# Tuning an antibody against an HTH OST-type domain

The target comes from a bacterial HTH OST-type domain-containing protein: MRTLRTAVEQTADDDGWAHLGKVGQYISNNSSFSPVNYGYKKLSDLIRASELFDIDTREKNVVFIRSPEK

The starting binder is an antibody Fv: VH: EVQLVESGGGLVQPGGSLRLSCAASGFTLSMYLMNWVRQAPGKGLEWVGQIYPFPPPYTTHYAESVKGRFTISRDDSKNSLYLQMNSLKTEDTAVYYCARENVIGGGGTDYWGQGTTVTVSS VL: DIVMTQTPLSLSVTPGQPASISCKSSQSVVNKVGTNLLNWVLQKPGQSPQRLIYEASKRASGVPDRFSGSGSGTDFTLKISRVEAEDVGVYYCMQELEYLTFGQGTKLEIK

Predicted structure:
Amino acid sequence: MRTLRTAVEQTADDDGWAHLGKVGQYISNNSSFSPVNYGYKKLSDLIRASELFDIDTREKNVVFIRSPEK
Amino acid sequence: EVQLVESGGGLVQPGGSLRLSCAASGFTLSMYLMNWVRQAPGKGLEWVGQIYPFPPPYTTHYAESVKGRFTISRDDSKNSLYLQMNSLKTEDTAVYYCARENVIGGGGTDYWGQGTTVTVSS
Amino acid sequence: DIVMTQTPLSLSVTPGQPASISCKSSQSVVNKVGTNLLNWVLQKPGQSPQRLIYEASKRASGVPDRFSGSGSGTDFTLKISRVEAEDVGVYYCMQELEYLTFGQGTKLEIK
């Protein structure tokens, strides 16, 4: 889960929101992290189940995520 | 724009081998689960196998009808997917499609290639 | 394997009339977070498959709103509110929970 937090921090925009596609790209390029090792086929499903992030689903089902404040 | 282009199809005798390629453009293959799906003449769609993204070793799964004969591989540096087909049988005659499956966000299987035709005949 | 069963296998429709296709799975296609991993795919004559509906009810980009999907668990339905000539082709339901498996296909023709 630290890998997810780092990926969100490294890809976030000025408002702290990270495009899920960019988070996935960062993880792929910078780690051996895989959602399958946590029993999830999809990264978005692991993120949702973790309850560690704020999730904003925007138009056309584009997903942004953010580390919550405090 | 997202594109998937299959190639390498052709005529081959039973017992022969053939290697199919799927060239991806407009997206990074390394982030996607990739499937091979085939369609025999006049028939429906049949799943052949899949290869997971994420760093090696890549997890693969195969339909029972092709296990031990077909091997899926990927070269993410070339943005390409491959299907090695060995010990071909006449029932392997089909159009072969690669299909992209989103495993980062929602959406699942979203894009298909145009297909490449494999004919296994004496 | 999850077996997908479509009915009807063939459908002949007068333009402007509705159409409905049923898909049943041999076991649930719901994942660990409650998402129905069920797609509807159209293969128009001479073309490769294209996605219409994903997650049972969500329309893919560019798909007209006359297409709608519904259902959950093991029972799913695709509806076309007003069939048009461009809708001809073979419709497949496809699950993606455990590998991919397809229904037999439903051929839609214009009467």

Numbering runs sequentially along each chain. Binder residues carry a VH or VL label, and unlabelled residues belong to the target. Every structure and binding outcome here is a computed prediction, with no experiment behind it.

The site spans helices, loops and a little strand. At the outset, VH CDR-H3 lies along target residues K41 to S44, making backbone hydrogen bonds and a salt bridge. VH CDR-H2 rests against S32 and S34 to V36, VH CDR-H1 meets the helix at G24 and Q25, and VL CDR-L1 reaches G39, Y40 and D45. Each variant is built on the best design so far, called the working design, and compared with it.

## 1. VH V103K

Q: How does VH V103K rate as a change to binding?

A: Very harmful, by prediction. VH V103 in CDR-H3 packs against K41 and shares a backbone hydrogen bond with L43. The lysine variant cannot be placed reliably, so its contacts are unknown. A positive charge beside K41 and K42 is a plausible cause. Valine stays.

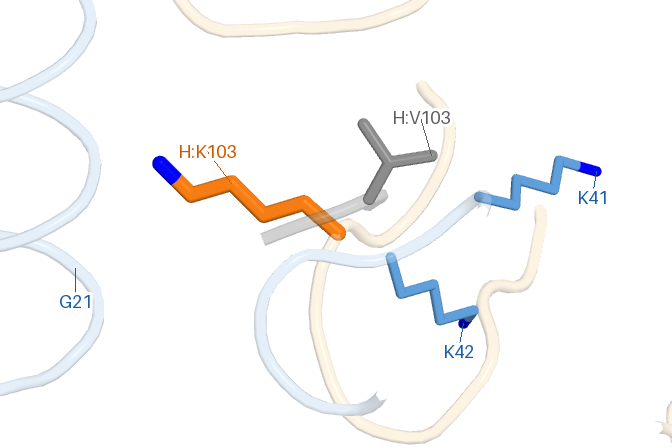
VH V103K is laid onto the earlier pose near G21, K41 and K42, with the old side chain gray, the new one orange and target residues blue. The close-ups each come from a single predicted structure, whose polar contacts are dashed; the text follows the consensus of the predictions, so the two can differ.

## 2. VL L37E

Q: Does VL L37E bring stronger binding than the working design has?

A: Yes, stronger binding is predicted. VL L37 in CDR-L1 has no steady partner, whereas glutamate forms a salt bridge with K42. That pairing apparently outweighs both the nearby negative charge of D45 and the loss of a backbone hydrogen bond from VH N102 to K42. The mutation joins the working design.

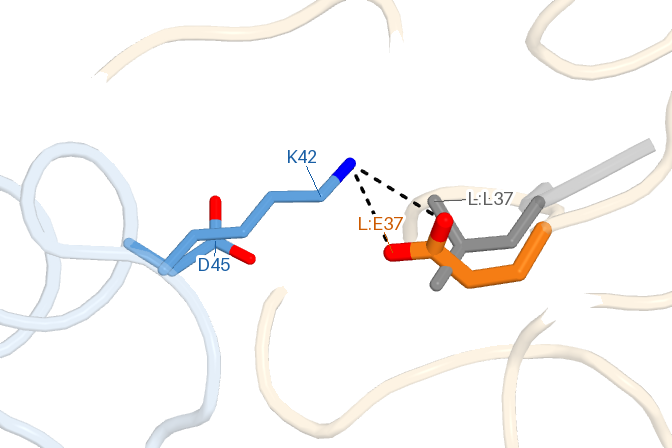
VL L37E is shown with target K42 and D45.

## 3. VH G107L

Q: Where does the VH G107L variant stand relative to the working design?

A: Behind it in predicted binding. VH G107 in CDR-H3 only grazes K42, and leucine only grazes N61. The added bulk buys no real packing in this setting, though such faint contacts do not explain the decline. Glycine is retained.

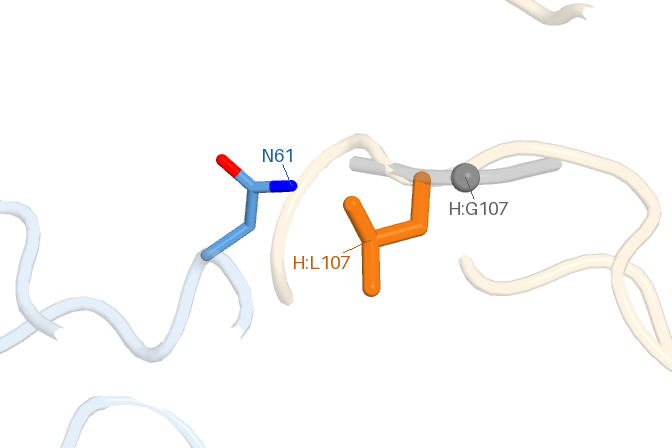
VH G107L is shown with target N61.

## 4. VH M31L/G106P

Q: What does VH M31L/G106P do to binding?

A: It strengthens predicted binding. In CDR-H1, VH M31 lies against G24 and Q25, and leucine keeps only Q25. In CDR-H3, VH G106 brushes S44, while proline settles against the strand residues N61 and V63. Proline may help by adding surface and stiffening the loop, but neither mutation is tested alone. Both are carried forward.

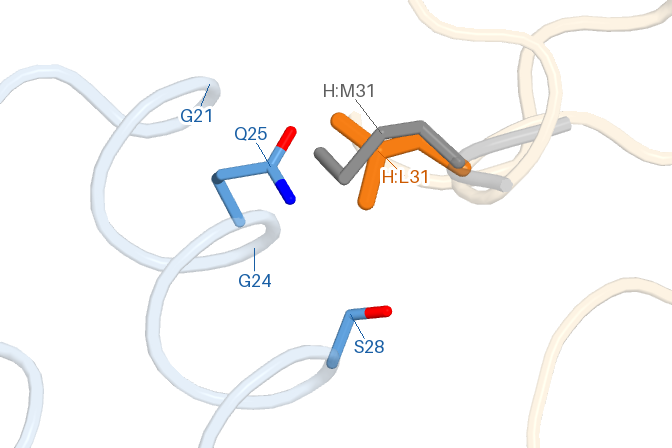
VH M31L appears beside target G21, G24, Q25 and S28.

## 5. VH E101W

Q: Is the VH E101W variant predicted to be the better binder?

A: No, it is predicted to be far worse. VH E101 in CDR-H3 forms a salt bridge with K41. Tryptophan instead packs against K41 and K42 and hydrogen-bonds to the K41 backbone, while other contacts rearrange, including a move of VH L31 from Q25 to S28. The new surface seems a poor substitute for the charge pair, and glutamate stays.

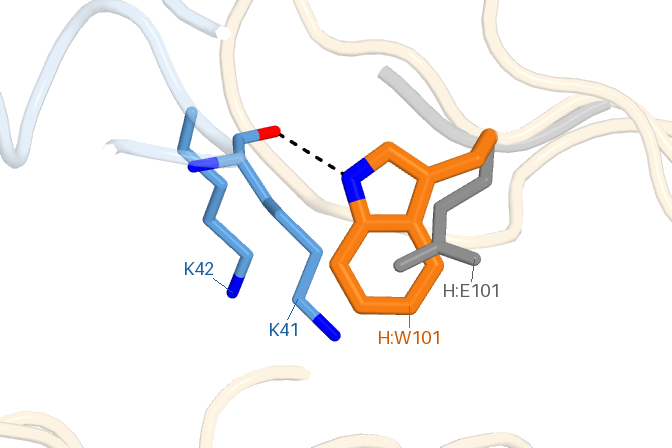
VH E101W is shown with K41 and K42, the old binder laid onto the new pose.

## 6. VH Y52F/E101F

Q: Does VH Y52F/E101F compromise binding?

A: Yes, severely, in the model. VH position 52 in CDR-H2 still rests on V36 without its hydroxyl, but VH F101 loses the K41 salt bridge and finds no lasting contact. The pose shifts, and VH V103 stops packing against K42. The two effects cannot be separated, although variant 5 also points to the missing charge. Neither mutation is kept.

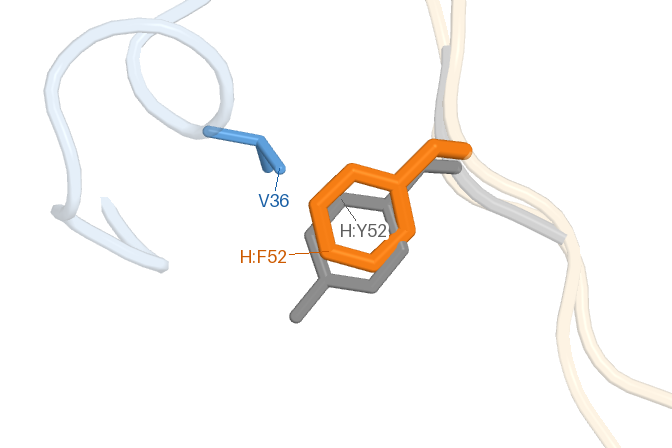
VH Y52F is shown with V36, the old binder laid onto the new pose.

## 7. VL N31L/L97K

Q: How should we rate VL N31L/L97K for binding?

A: It is expected to be very harmful. VL N31 in CDR-L1 hydrogen-bonds to D45, which a leucine side chain cannot do. In CDR-L3, VL position 97 skims K41 both before and after, but now brings a positive charge toward that lysine. The lost bond, charge repulsion or both could be responsible, and the pair is dropped.

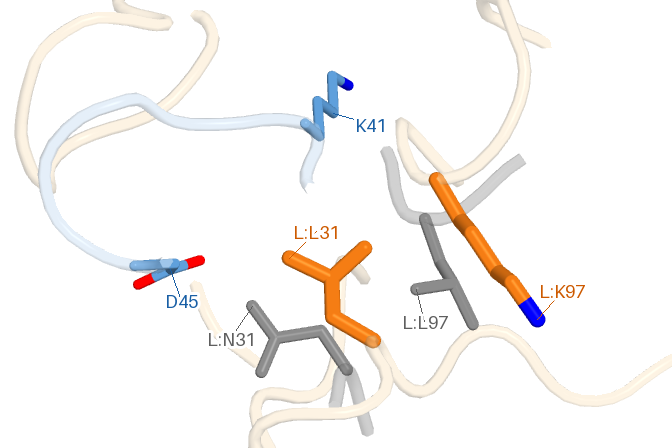
VL N31L/L97K appears with target K41 and D45.

## 8. VH Y58I

Q: Does VH Y58I lead to stronger binding?

A: Yes, computed binding improves. Neither residue at this CDR-H2 position holds a contact with the target. Elsewhere, VH L33 and VH Y52 gain packing against K41 and VH P56 gains it against S32, while VH I104 loses L43. The benefit looks indirect, perhaps arising from how the loop settles. VH Y58I enters the working design.

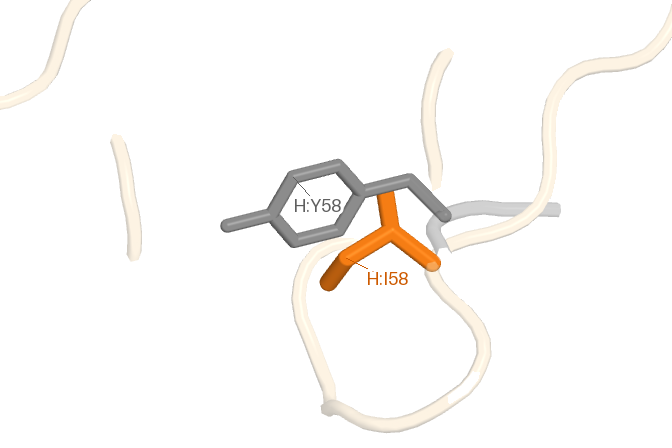
VH Y58I is shown with no target residue close enough to draw.

## 9. VL V30L

Q: Where does VL V30L leave the binder relative to the working design?

A: About level in predicted binding. Neither valine nor leucine engages the target from this CDR-L1 position. VH I104 picks up packing against G24, with no evident benefit, and the working design is unchanged.

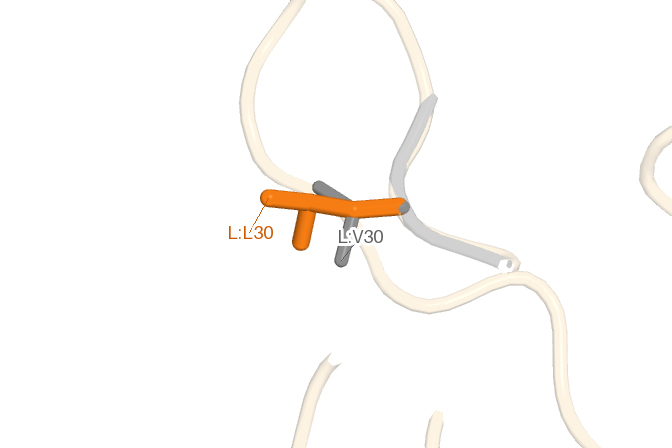
VL V30L is shown without target residues, as none lies near enough.

## 10. VH P56N

Q: What does VH P56N do to binding?

A: It weakens modelled binding. VH P56 in CDR-H2 sits against S32, and asparagine lets that contact go. VH Y52 also loses its packing and hydrogen bond with K41, and VH F54 loses S34. Proline restricts the backbone, so it may help hold these neighbours in place here. It is retained.

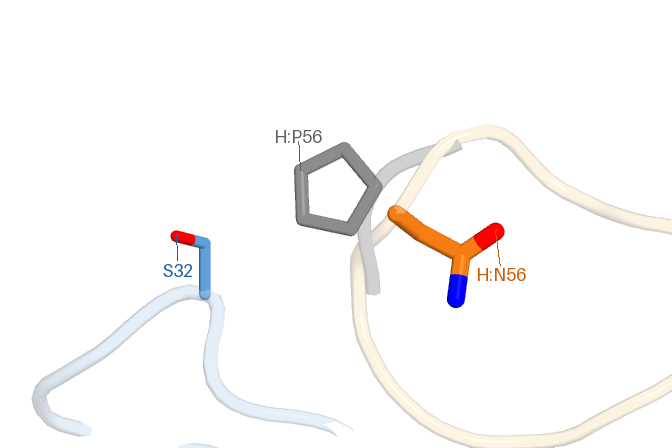
VH P56N is shown with target S32.

## 11. VH I104W/P106Y

Q: Is VH I104W/P106Y predicted to bind better?

A: No, it is predicted to bind much worse. VH I104 packs against L20 and makes backbone hydrogen bonds with S44. Tryptophan trades these for G24, I27, S28 and P35, while VH Y106 keeps V63 but loses N61. Despite some new hydrogen bonds elsewhere, VH F54 comes off S34 and P35, and VH Y52 loses its bond to K41. The larger rings may crowd out CDR-H2. Both are discarded.

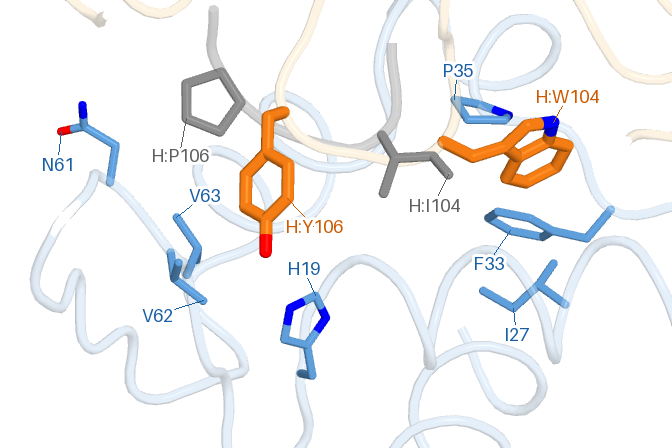
VH I104W/P106Y appears among target residues including I27, P35, N61 and V63.

## 12. VH F54L/P106A

Q: Does VH F54L/P106A compromise binding relative to the working design?

A: Yes, the predicted loss is large. VH F54 covers S34 and P35, whereas leucine hardly reaches S34. VH P106 rests on N61 and V63, whereas alanine merely brushes L20 and S44. VH I104 also loses L20. Shrinking both side chains probably loosens two separate patches, though the share of each is unknown. Neither change is kept.

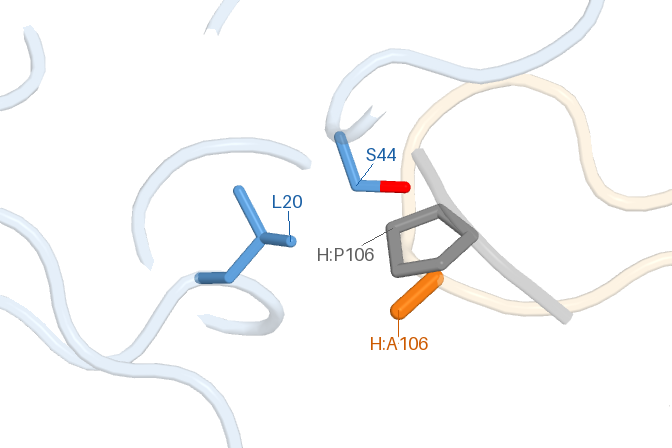
VH P106A is shown with L20 and S44, the old binder laid onto the new pose.

## 13. VH I58Y/I104L

Q: How does VH I58Y/I104L rate as a change to binding?

A: Harmful, according to the prediction. VH L104 preserves isoleucine's contacts with L20 and S44 and adds L43. The restored VH Y58 remains clear of the target, but the contacts gained in variant 8 disappear. That makes the reversal a likely contributor, without establishing what leucine would do alone. Both isoleucines stay.

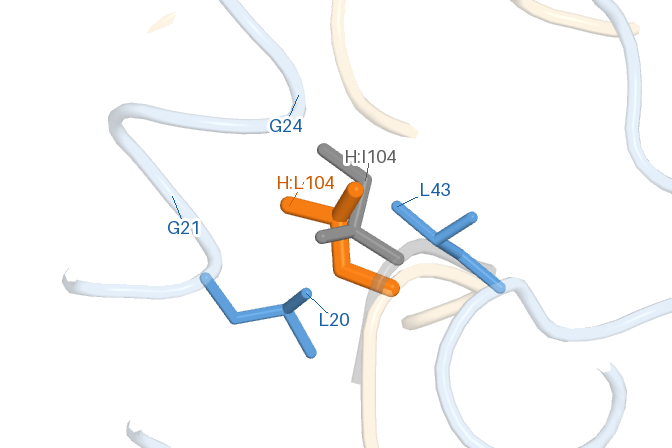
VH I104L appears with target L20, G21, G24 and L43.

## 14. VH V103G

Q: Does VH V103G bring about stronger binding?

A: No, predicted binding weakens sharply. Glycine keeps the backbone hydrogen bond with L43 but has no side chain to lay against K41 and K42. VH Y52 also parts from K41, and VH P56 from S32. Together with variant 1, this suggests a need for compact, nonpolar bulk, and valine remains.

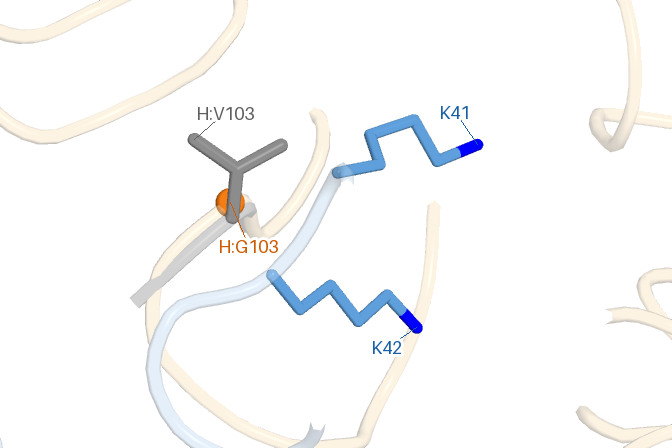
VH V103G is shown with target K41 and K42.

## 15. VH P55G/N102D

Q: Where does VH P55G/N102D stand against the working design?

A: Ahead of it in computed binding. Before and after, VH position 55 only skirts the loop around S32, and VH position 102 only skirts K42. Elsewhere, VH F54 gains I27, VH I104 gains G24 and VH G105 makes a backbone hydrogen bond to S44, while VH P106 loses N61. Glycine may let CDR-H2 relax, and aspartate may suit the nearby lysines, but neither is isolated. Both are carried forward.

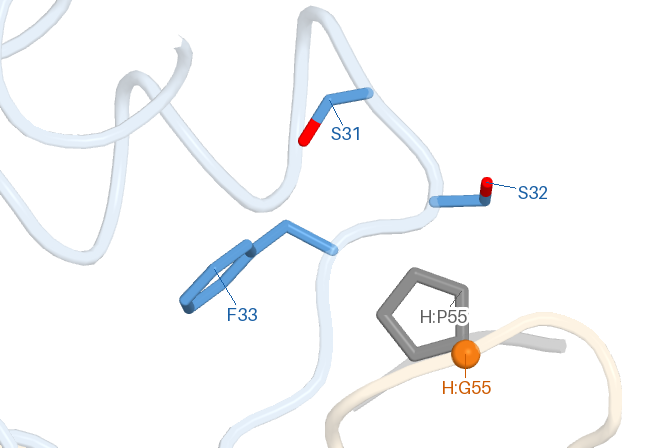
VH P55G appears beside target S31, S32 and F33.

## 16. VH P56N/VL T35I

Q: What effect does VH P56N/VL T35I have on binding?

A: It is predicted to weaken it. The packing of VH P56 against S32 fades to a light touch with asparagine. In CDR-L1, VL position 35 swaps a glancing contact with R48 for one with D45, and VL V33 loses its packing against R48. Either loop could account for the decline, and the variant is set aside.

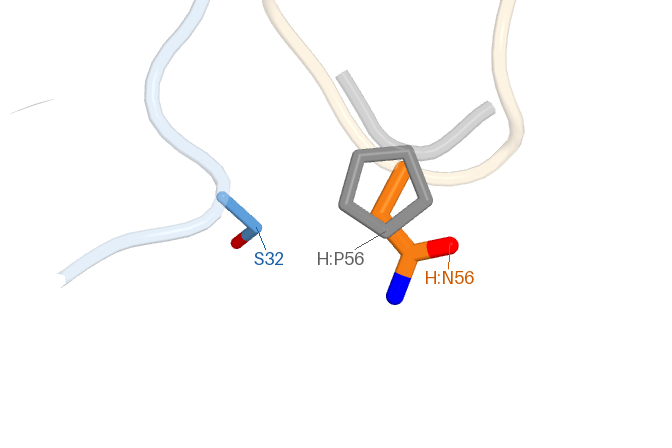
VH P56N appears next to target S32.

## 17. VH G55P/G107L

Q: Is VH G55P/G107L predicted to be the better binder?

A: No, it is predicted to be comparable. Proline firms up a faint contact with S32, and leucine packs against N61 where glycine had no partner. VH P106 regains N61 but loses a backbone hydrogen bond to K42, while VH F54 loses I27 and VH P56 loses S32. Gains and losses may cancel, and the contrast with variant 3 suggests that leucine's effect could depend on its surroundings. The working design stands.

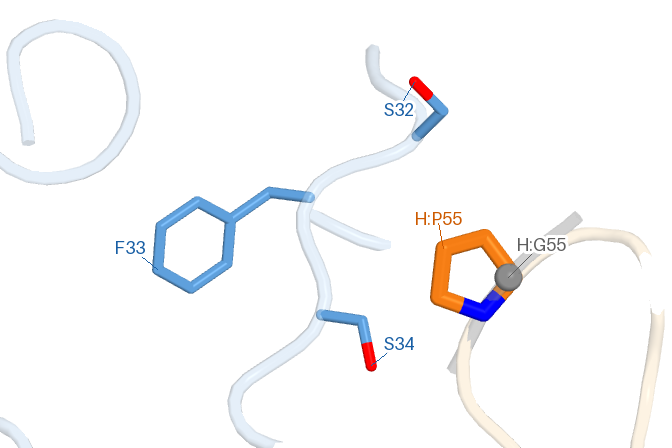
VH G55P is shown with target S32, F33 and S34.

## 18. VH P56N/P57T

Q: Does VH P56N/P57T compromise binding?

A: No, predicted binding roughly matches the working design. This time VH N56 packs against S32 as proline does, and VH position 57 has no steady contact either way. Alongside variants 10 and 16, this suggests that keeping the S32 contact matters more than having proline itself. With no gain, the pair is not adopted.

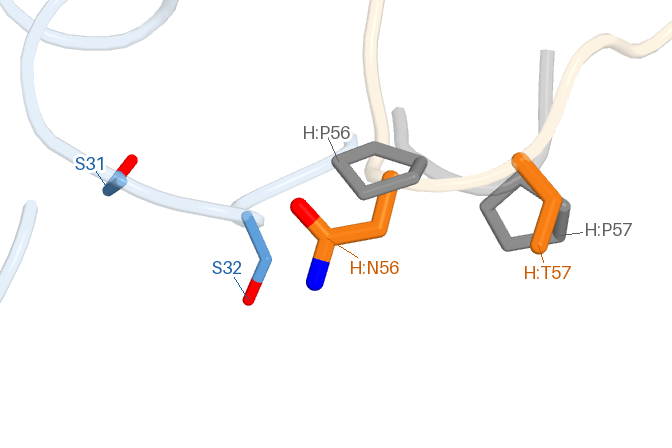
VH P56N/P57T appears with target S31 and S32.

## The resulting design

The best design overall combines VH M31L/P55G/Y58I/N102D/G106P with VL L37E. It is predicted to bind far better than the starting Fv, and its interface is modelled with confidence.

Its sequence is: VH: EVQLVESGGGLVQPGGSLRLSCAASGFTLSLYLMNWVRQAPGKGLEWVGQIYPFGPPITTHYAESVKGRFTISRDDSKNSLYLQMNSLKTEDTAVYYCAREDVIGPGGTDYWGQGTTVTVSS VL: DIVMTQTPLSLSVTPGQPASISCKSSQSVVNKVGTNELNWVLQKPGQSPQRLIYEASKRASGVPDRFSGSGSGTDFTLKISRVEAEDVGVYYCMQELEYLTFGQGTKLEIK

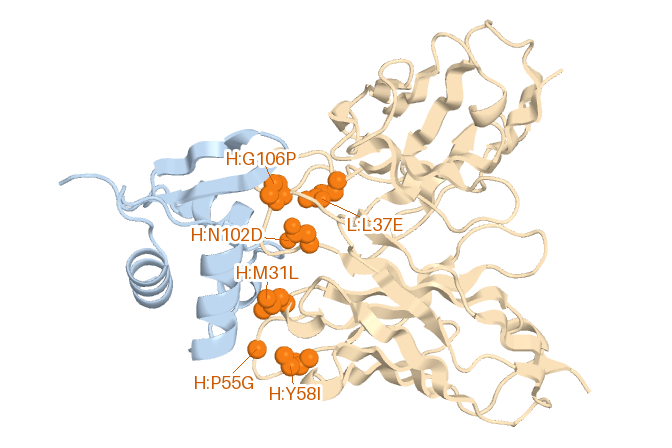
The final complex shows the target in pale blue and the binder in pale orange, with side chains that differ from the start as orange spheres.

## What this target wants from a binder

The predictions favor acidic partners for the target's adjacent lysines: VH E101 for K41 and VL E37 for K42. Nonpolar packing complements these charge pairs, with VH V103 against both lysines and VH L33 and VH Y52 against K41.

They also favor a CDR-H3 that hydrogen-bonds to K42, L43 and S44 through its backbone and carries modest hydrophobic side chains: valine at VH 103, isoleucine at VH 104 against L20 and G24, and proline at VH 106 against V63. On the flanks, the preferred design has aromatic VH F54 over I27, S34 and P35, a residue at VH 56 that stays against S32, and polar VL N31 bonded to D45. Several of these preferences rest on paired mutations and are correspondingly less certain.

The models argue against replacing VH E101 with an aromatic ring, putting lysine or glycine at VH 103, enlarging VH 104 and VH 106 together, or shrinking VH 54 and VH 106 together. Removing the D45 hydrogen bond while adding a lysine near K41 also fares badly. Finally, they favor isoleucine over tyrosine at VH 58, which shows that a residue with no steady target contact can still shape the predicted interface.